# Replacements in a nanobody against a Pseudomonadota RNA-binding protein

The target was an RNA-binding protein from Pseudomonadota, or possibly one domain of it.

Target sequence: MSRLLLTNIDPGTSDEEIQAFLEKYGFPPFDNLEHEDGDGTHPAVLLTYGNLDPAVLGKLQQRIDHMYWKKRQLSASILHDRFA

Starting nanobody, numbered sequentially along the chain: QVQLQESGGGLVQPGGSLRLSCAASGYTSSNGSMNWVRQAPGEGREWVSGINWRSGNTYYADSVKGRFTIARDNVKNTLYLLMDSLKSDDTAVYYCARTEFDSRYHSAKTYWGQGTQVTVSS

A model of the two together, with the target as the first chain:
């Protein structure tokens, strides 16, 4: 199970737009999308991929990380199990 | 609860055609998306094609553009994947997936079918 954290998305962006963006750039459908409040100052979206090859996810993450989308520089980070 | 059932898979020769079907029921929102995703033995999931259910906008992976067509039947709540010019590397289990959005919690969840096997071999 792999998780992708997206941050710095334009606040007016709908979840449907997020899915369409990811599909446009070759991501399979996430198993879950959740908004993370974090410290309450930066909107974040957590995507779960239950059956995606981590190497494939890494290539897809690199494709979109630092990309300008809706006039903001998107940040994409793969979350790793901290215990491992 | 969303339930998805794929059918239409089978054995076909290279260059052949198949139509996959996915019957959907139990969903609670008209605003969602549906996708075809495939998985070859020993591989991760590979996205194939998707359709936004409300708008009807369609999307294709580069590997299938011009060969596959996603289509829907709103009356039967059925998703189709028309596959033409099949190649051996199209061999996989094909899954239907529906993503439902929950605006109350700003979340989305994807439901998966059981899969249907497509085998392209001479």
């Amino acid at each position: 199970m792999s998780r992708l954290l997206l941050t710095n998305i334009d606040p007016g962006t709908s979840d449907e737009e997020i899915q369409a963006f990811l599909e446009k750039y070759g991501f399979p459908p996430f198993d879950n999308l959740e908004h993370e409040d974090g410290d309450g100052t930066h909107p974040a979206v957590l995507l779960t991929y239950g059956n995606l090859d981590p190497a494939v996810l890494g290539k897809l993450q690199q494709r979109i990380d630092h990309m300008y989308w809706k006039k903001r520089q998107l940040s994409a980070s793969i979350l790793h199990d901290r215990f491992a | 609860q969303v339930q998805l059932q794929e059918s239409g898979g089978g054995l076909v020769q290279p260059g052949g055609s198949l139509r996959l079907s996915c019957a959907a029921s139990g969903y609670t929102s008209s605003n969602g998306s549906m996708n075809w995703v495939r998985q070859a033995p020993g591989e991760g999931r590979e996205w194939v094609s998707g359709i936004n259910w409300r708008s009807g906008n369609t999307y294709y992976a580069d590997s299938v553009k011009g060969r596959f067509t996603i289509a829907r039947d709103n009356v039967k709540n059925t998703l189709y994947l028309l596959m033409d010019s099949l190649k051996s590397d199209d061999t996989a289990v094909y899954y239907c997936a529906r993503t439902e959005f929950d605006s109350r919690y700003h979340s989305a969840k994807t439901y998966w079918g059981q899969g249907t096997q497509v085998t392209v071999s001479s």

Every structure and outcome described here was a computational prediction, and none was measured in an assay.

1. Carrying A108S and T110I, the binder was predicted to attach to the target less firmly than the starting design. Both replacements lay in CDR3, where one added a hydroxyl group and the other exchanged a hydroxyl for hydrocarbon. Neither the starting design nor the mutant could be placed reliably on the target, so no contact explained the decline.

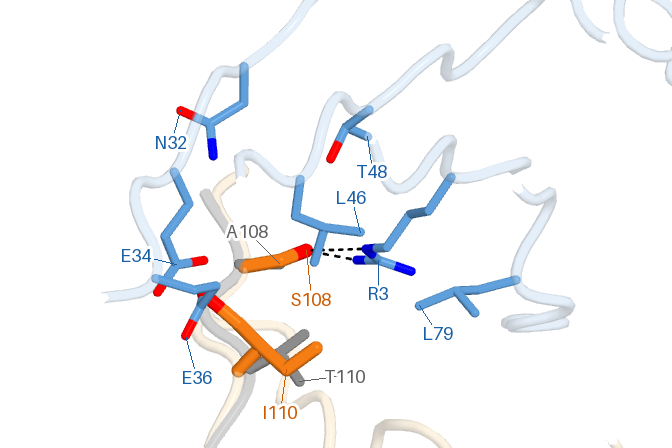
A108S and T110I near target N32, E34 and L46, with the earlier binder laid onto the mutant's pose, old side chains in gray, new ones in orange and target residues in blue. These views use one predicted model apiece and draw its polar contacts as dashes; only those that persist from model to model count as bonds in the text.

2. With S33R installed, the nanobody was expected to be roughly equivalent to the starting design as a binder. The original serine, in CDR1, had no assignable partners, whereas the arginine formed salt bridges with target E16 and E23 and rested against Q19 and A20. A positive charge was a plausible match for this acidic helix, but the pairing brought no clear predicted gain, and S33 was retained.

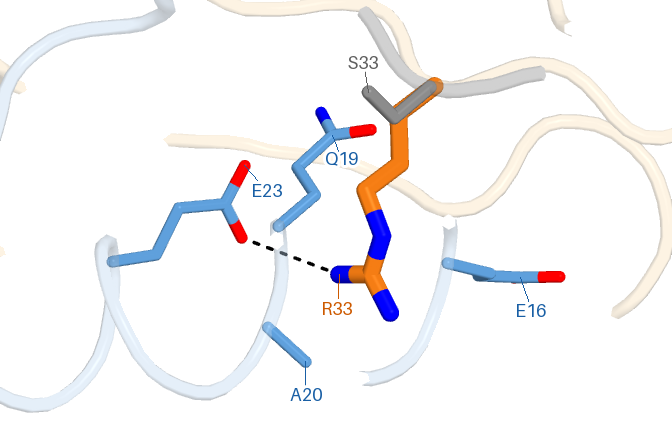
S33R beside target E16, Q19, A20 and E23.

3. The mutant combining S33R and H106L was predicted to bind the target worse than the starting design. It had no well-defined position on the target. Because S33R alone had been tolerated, the comparison implicated the leucine in CDR3, which put a purely aliphatic group in place of a polar ring. The starting design remained the best design so far.

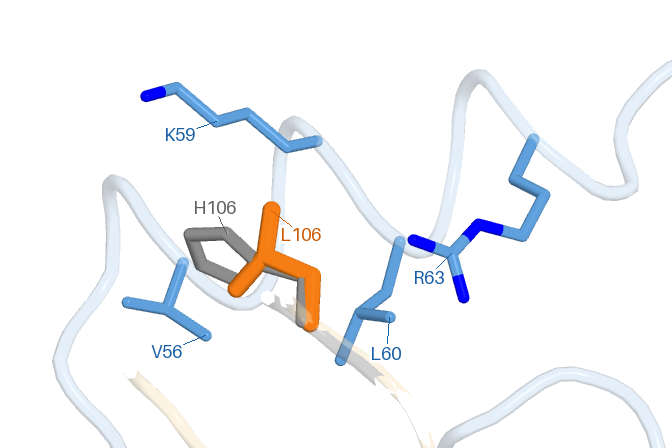
H106L near target V56, K59, L60 and R63, with the earlier binder laid onto the mutant's pose.

4. In the computational screen, G32A together with H106N was predicted to strengthen binding. Unlike the starting design, this mutant settled into a defined pose, in which A32 of CDR1 grazed target E16 and N106 of CDR3 lay against target H35. Alanine restricts a backbone more than glycine does and may have steadied CDR1, although the two contributions could not be separated. Both replacements were carried forward.

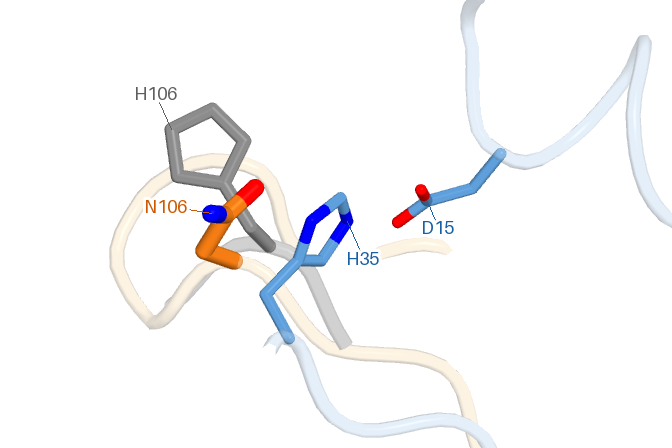
H106N beside target D15 and H35.

5. Introducing N106H and S107T into that design raised its predicted affinity. The restored histidine leaned on target H35, as the asparagine had. Binder S107 had only brushed target D15 and L33, whereas T107 packed against E34 in a target strand. Threonine has an extra methyl group and favors an extended backbone, either of which might have helped, though it was not tested alone. The best design so far now differed from the start by G32A and S107T.

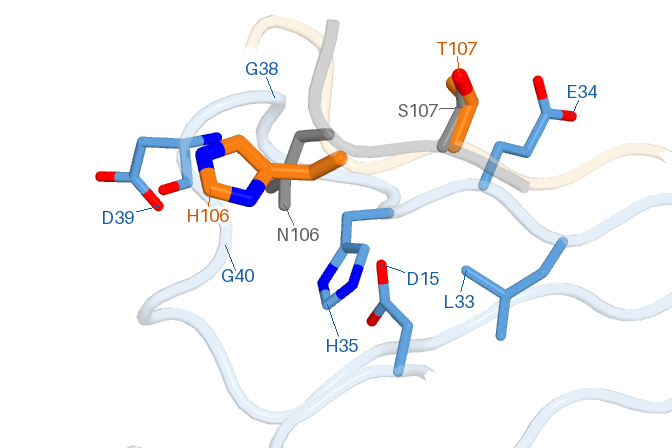
N106H and S107T with target D15, L33, E34 and H35.

6. In silico, F101G with H106N lowered affinity sharply relative to the best design so far. The ring of F101, in CDR3, had covered D15, E16 and Q19 of the target helix, and binder H106 had met target H35; the mutant could no longer be positioned with confidence. Asparagine at 106 had been compatible with a defined pose in mutant 4, so loss of the phenyl ring was the likelier cause, though not an isolated one. Neither replacement was kept.

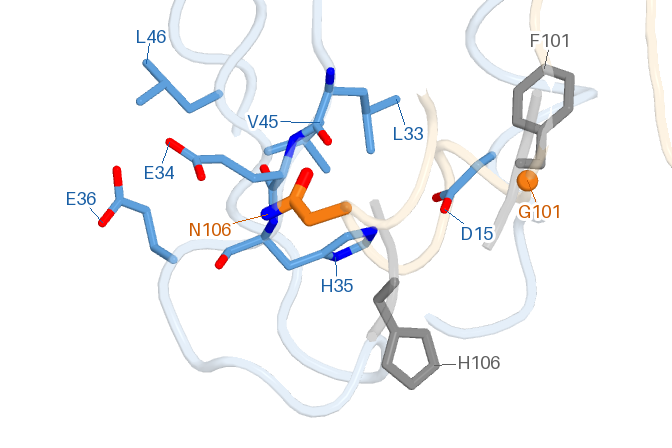
F101G and H106N near target D15, L33, E34 and H35, with the mutant laid onto the earlier design's pose.

7. Carrying N35D, the binder was expected to hold the target far less firmly. Binder N35, in CDR1, had made a hydrogen bond to target E23 and rested on P29. The mutant adopted a different pose, in which D35 formed salt bridges with target K59 and R63. Aspartate has nearly the shape of asparagine, but it lacks the amide donor and would have faced E23 with a like charge, which probably disfavored the original arrangement. N35 was retained.

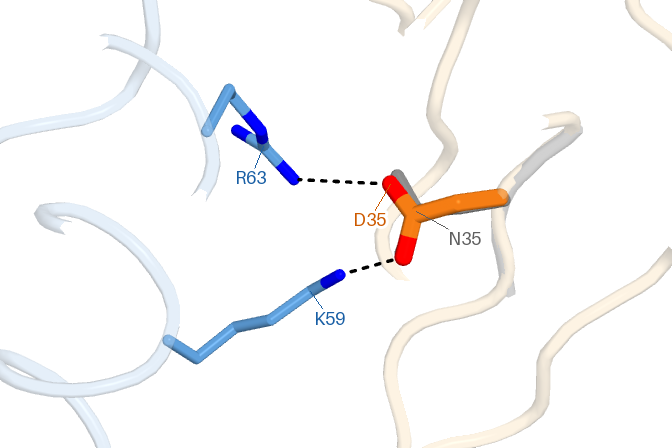
N35D near target K59 and R63, with the earlier binder laid onto the mutant's pose.

8. With F101Y installed, the nanobody was predicted to be an inferior binder. The tyrosine still lay against target D15 and E16 but lacked the contact that phenylalanine had made with Q19. The added hydroxyl may have shifted the ring on the helix, suggesting that the site depended on close fit as well as on aromatic character. Phenylalanine stayed.

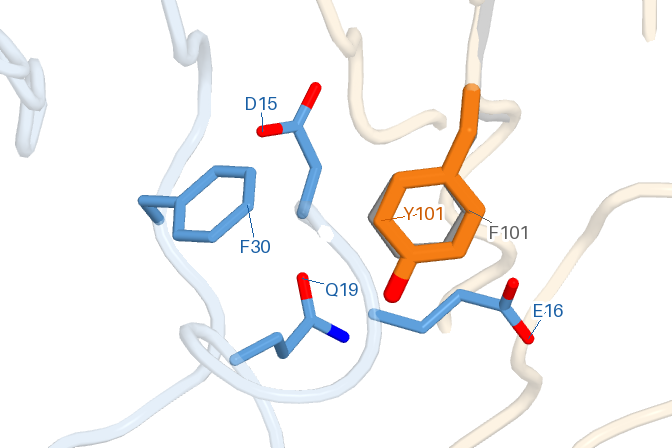
F101Y beside target D15, E16, Q19 and F30.

9. The N35K mutant was computed to bind far worse than the best design so far. No dependable pose remained to replace the one in which the asparagine had engaged target E23 and P29. Lysine could in principle have paired with the glutamate, so the result suggested that complementary charge was insufficient here, perhaps because the longer side chain did not fit. The replacement was dropped.

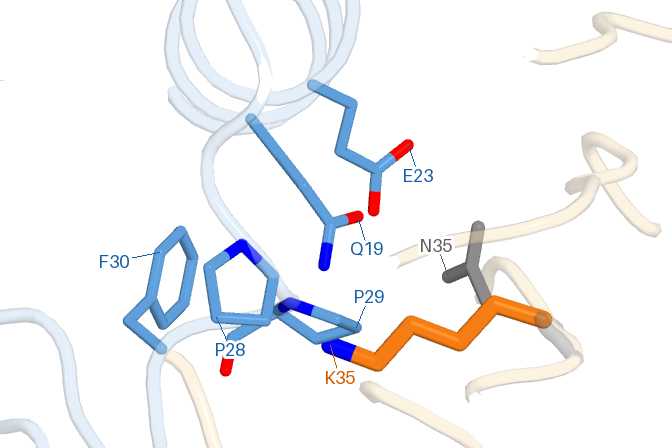
N35K near target Q19, E23, P29 and F30, with the mutant laid onto the earlier design's pose.

10. In the computational screen, N35I with H106Q was predicted to weaken binding greatly. The mutant's placement became uncertain, where previously binder N35 had met target E23 and P29 and binder H106 had met target H35. An isoleucine side chain could not have supplied the hydrogen bond to E23. That reading agreed with the other replacements of N35, but the glutamine may also have contributed, and neither was carried forward.

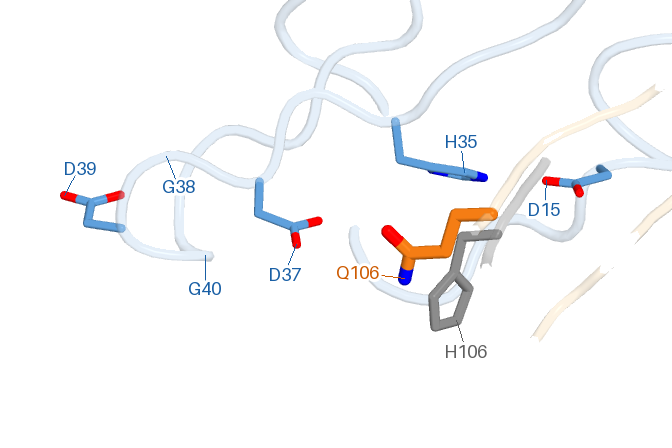
H106Q beside target D15, H35 and D37 to G40.

11. Introducing N31S into CDR1 lowered the binder's predicted affinity. The asparagine had been hydrogen-bonded to target E16, whereas the serine bonded to target E36 in a different pose. The shorter side chain may have been unable to reach the helix as well, although with the whole binder repositioned the loss could not be assigned to that bond alone. N31 was kept.

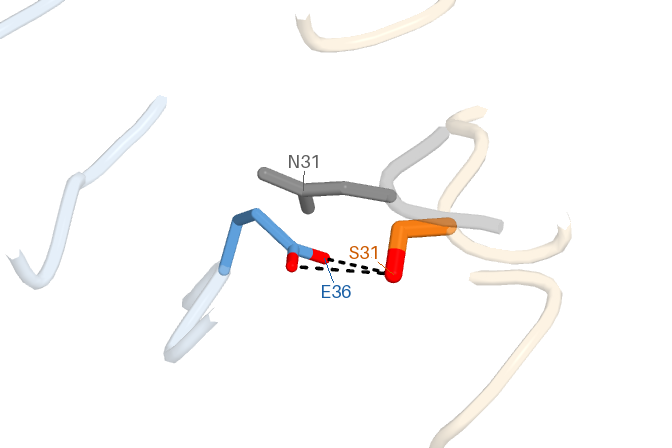
N31S near target E36, with the earlier binder laid onto the mutant's pose.

12. In silico, S33R combined with K109I caused a large fall in affinity. Binder S33 had formed a hydrogen bond with target Q19, and K109 in CDR3 had made only glancing contact with target D31 and N32; the mutant gave no trustworthy complex. Arginine had been tolerated in the starting design but might have been crowded in this one, and removing the lysine might have cost a loose attraction to D31. These possibilities were not distinguished, and both replacements were discarded.

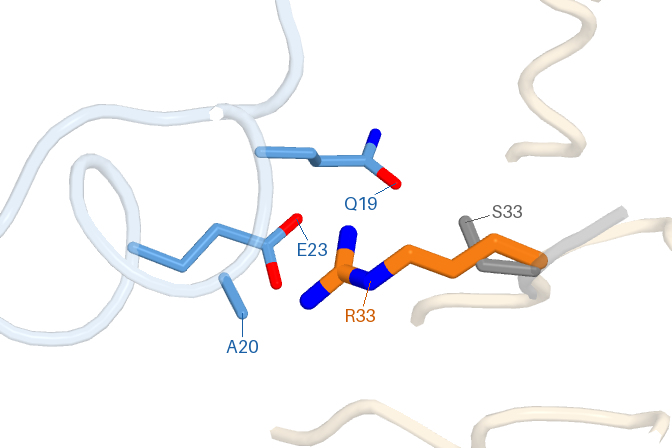
S33R near target Q19, A20 and E23, with the mutant laid onto the earlier design's pose.

13. Carrying T110I alone, the binder was predicted to attach much less firmly. T110 had hydrogen-bonded through its side chain to the backbone of target F30, while also pairing backbone to backbone with target D31 and packing against it. With isoleucine, the pose was unresolved. Both residues branch at the beta carbon, so the missing hydroxyl or the added bulk probably disrupted the pairing with the target strand. The same replacement had been part of mutant 1, and again it was not kept.

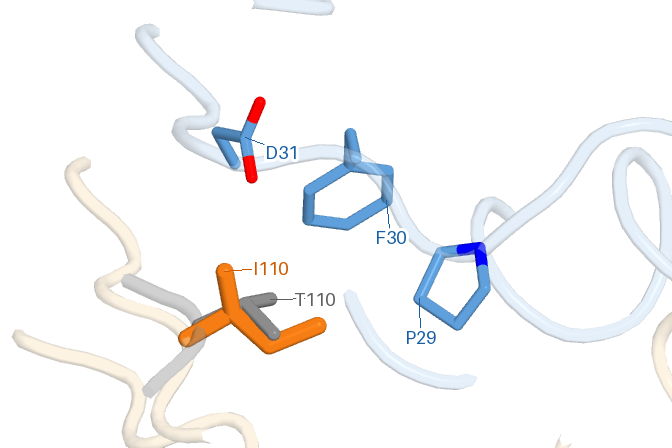
T110I beside target P29, F30 and D31.

14. With N35R installed, the nanobody was expected to be a far inferior binder. The asparagine's contacts with target E23 and P29 gave way to a complex too uncertain to interpret. Acidic, basic and, in a double mutant, hydrophobic residues had all fared badly at this position. The simplest inference was that it called for a compact, neutral hydrogen-bond donor, and asparagine remained.

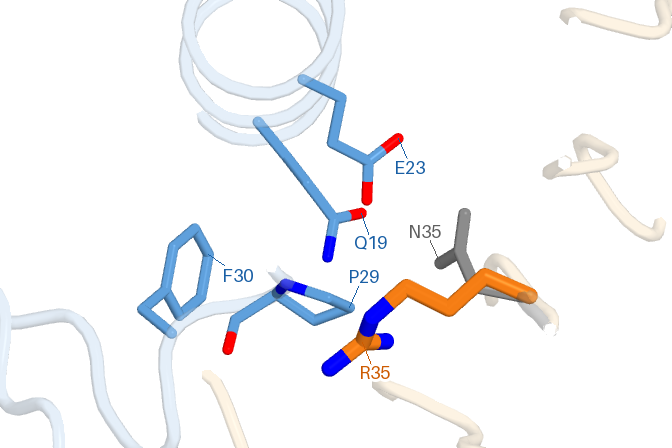
N35R near target Q19, E23, P29 and F30, with the mutant laid onto the earlier design's pose.

15. The mutant bearing H106L and T107S was predicted to bind much worse. Binder H106 and T107 had rested on target H35 and E34 respectively, and without them no clear binding orientation emerged. This sequence differed from mutant 4, which had a defined pose, only in having leucine for asparagine at 106. As in mutant 3, leucine thus appeared ill suited to the position, perhaps for lack of polarity. The best design so far was unchanged.

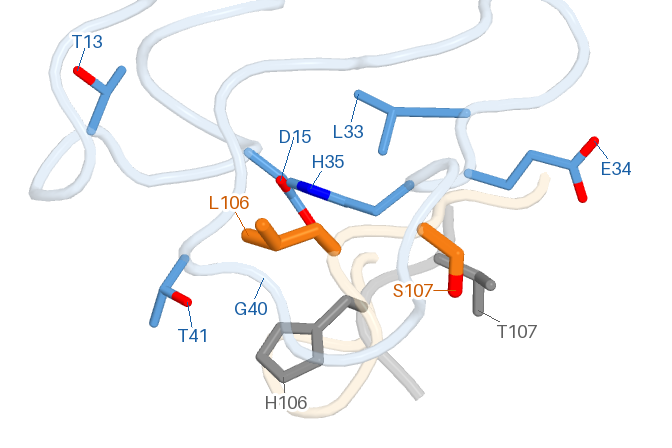
H106L and T107S near target D15, L33, E34 and H35, with the mutant laid onto the earlier design's pose.

16. In the computational screen, S33T was predicted to strengthen binding. Threonine preserved the hydrogen bond that serine had made to target Q19 and also packed against that residue. The gain plausibly came from the methyl group, which enlarged the contact with the helix without sacrificing the hydroxyl or demanding as much room as arginine. S33T joined G32A and S107T in the best design so far.

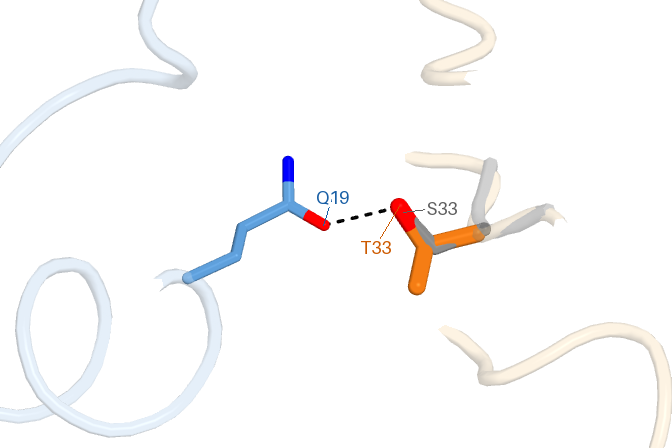
S33T beside target Q19.

17. Introducing N52S into that design raised its predicted affinity further. In CDR2, N52 had scarcely reached target E16, whereas S52 formed a hydrogen bond with it. The smaller side chain presumably presented its donor at a better angle to the glutamate. The same exchange had been unfavorable at binder position 31, a reminder that its value depended on local geometry. N52S was kept.

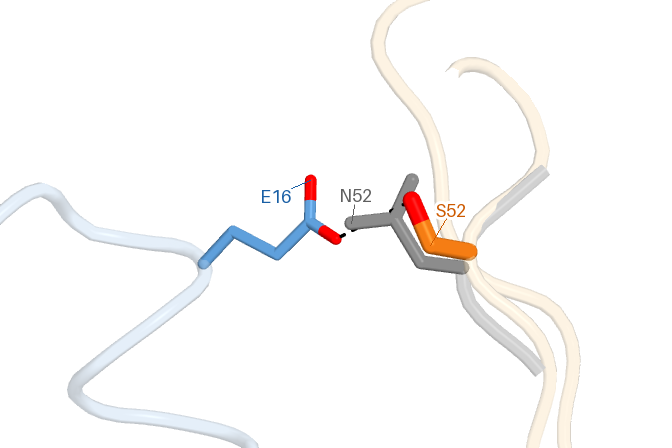
N52S beside target E16.

Mutant 17 was the best design overall, carrying G32A, S33T, N52S and S107T. It was predicted to bind far better than the starting design, and its interface was modelled with confidence.

Final sequence: QVQLQESGGGLVQPGGSLRLSCAASGYTSSNATMNWVRQAPGEGREWVSGISWRSGNTYYADSVKGRFTIARDNVKNTLYLLMDSLKSDDTAVYYCARTEFDSRYHTAKTYWGQGTQVTVSS

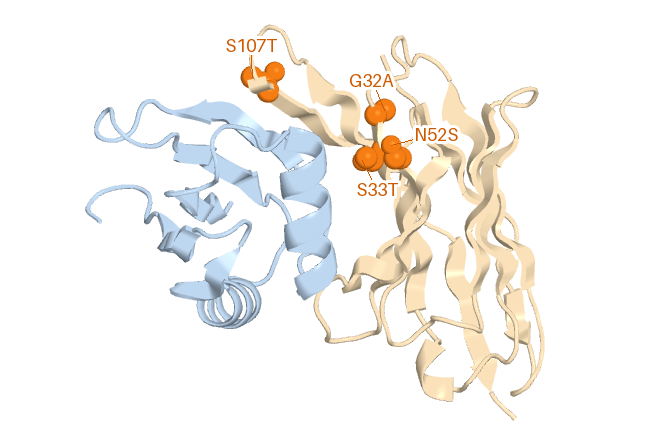
The whole final complex, with the target in pale blue, the binder in pale orange and the side chains that differ from the start as orange spheres.

The predictions favored a binder that engaged both the target's acidic helix and the loop and strand from P29 to H35. Against the helix they preferred compact, neutral hydrogen-bond donors: binder S52 for target E16, T33 and T99 for Q19, and N35 for E23. Binder F101 supplied a broad nonpolar face over target D15, E16 and Q19, and asparagine was preferred to serine at binder position 31. The framework also took part, with W47 bonding to target E23, V37 and W112 resting on P29, and W112 bonding to D31, although these residues and T99 were never varied.

Along the strand, the favored arrangement paired the backbones of binder A108 and T110 with target L33 and D31, while the T110 hydroxyl held the backbone of target F30. Threonine at binder position 107 met target E34, and a polar residue at 106, histidine in the final design, met target H35. Alanine at binder position 32 accompanied a predicted gain but was never tested alone.

The predictions disfavored charge or added bulk at binder position 35, isoleucine at 110, leucine at 106, and tyrosine or probably glycine at 101. Long basic side chains offered no predicted advantage despite the acidity of the helix. The favored replacements were small ones that preserved the existing hydrogen bonds and refined the fit around them.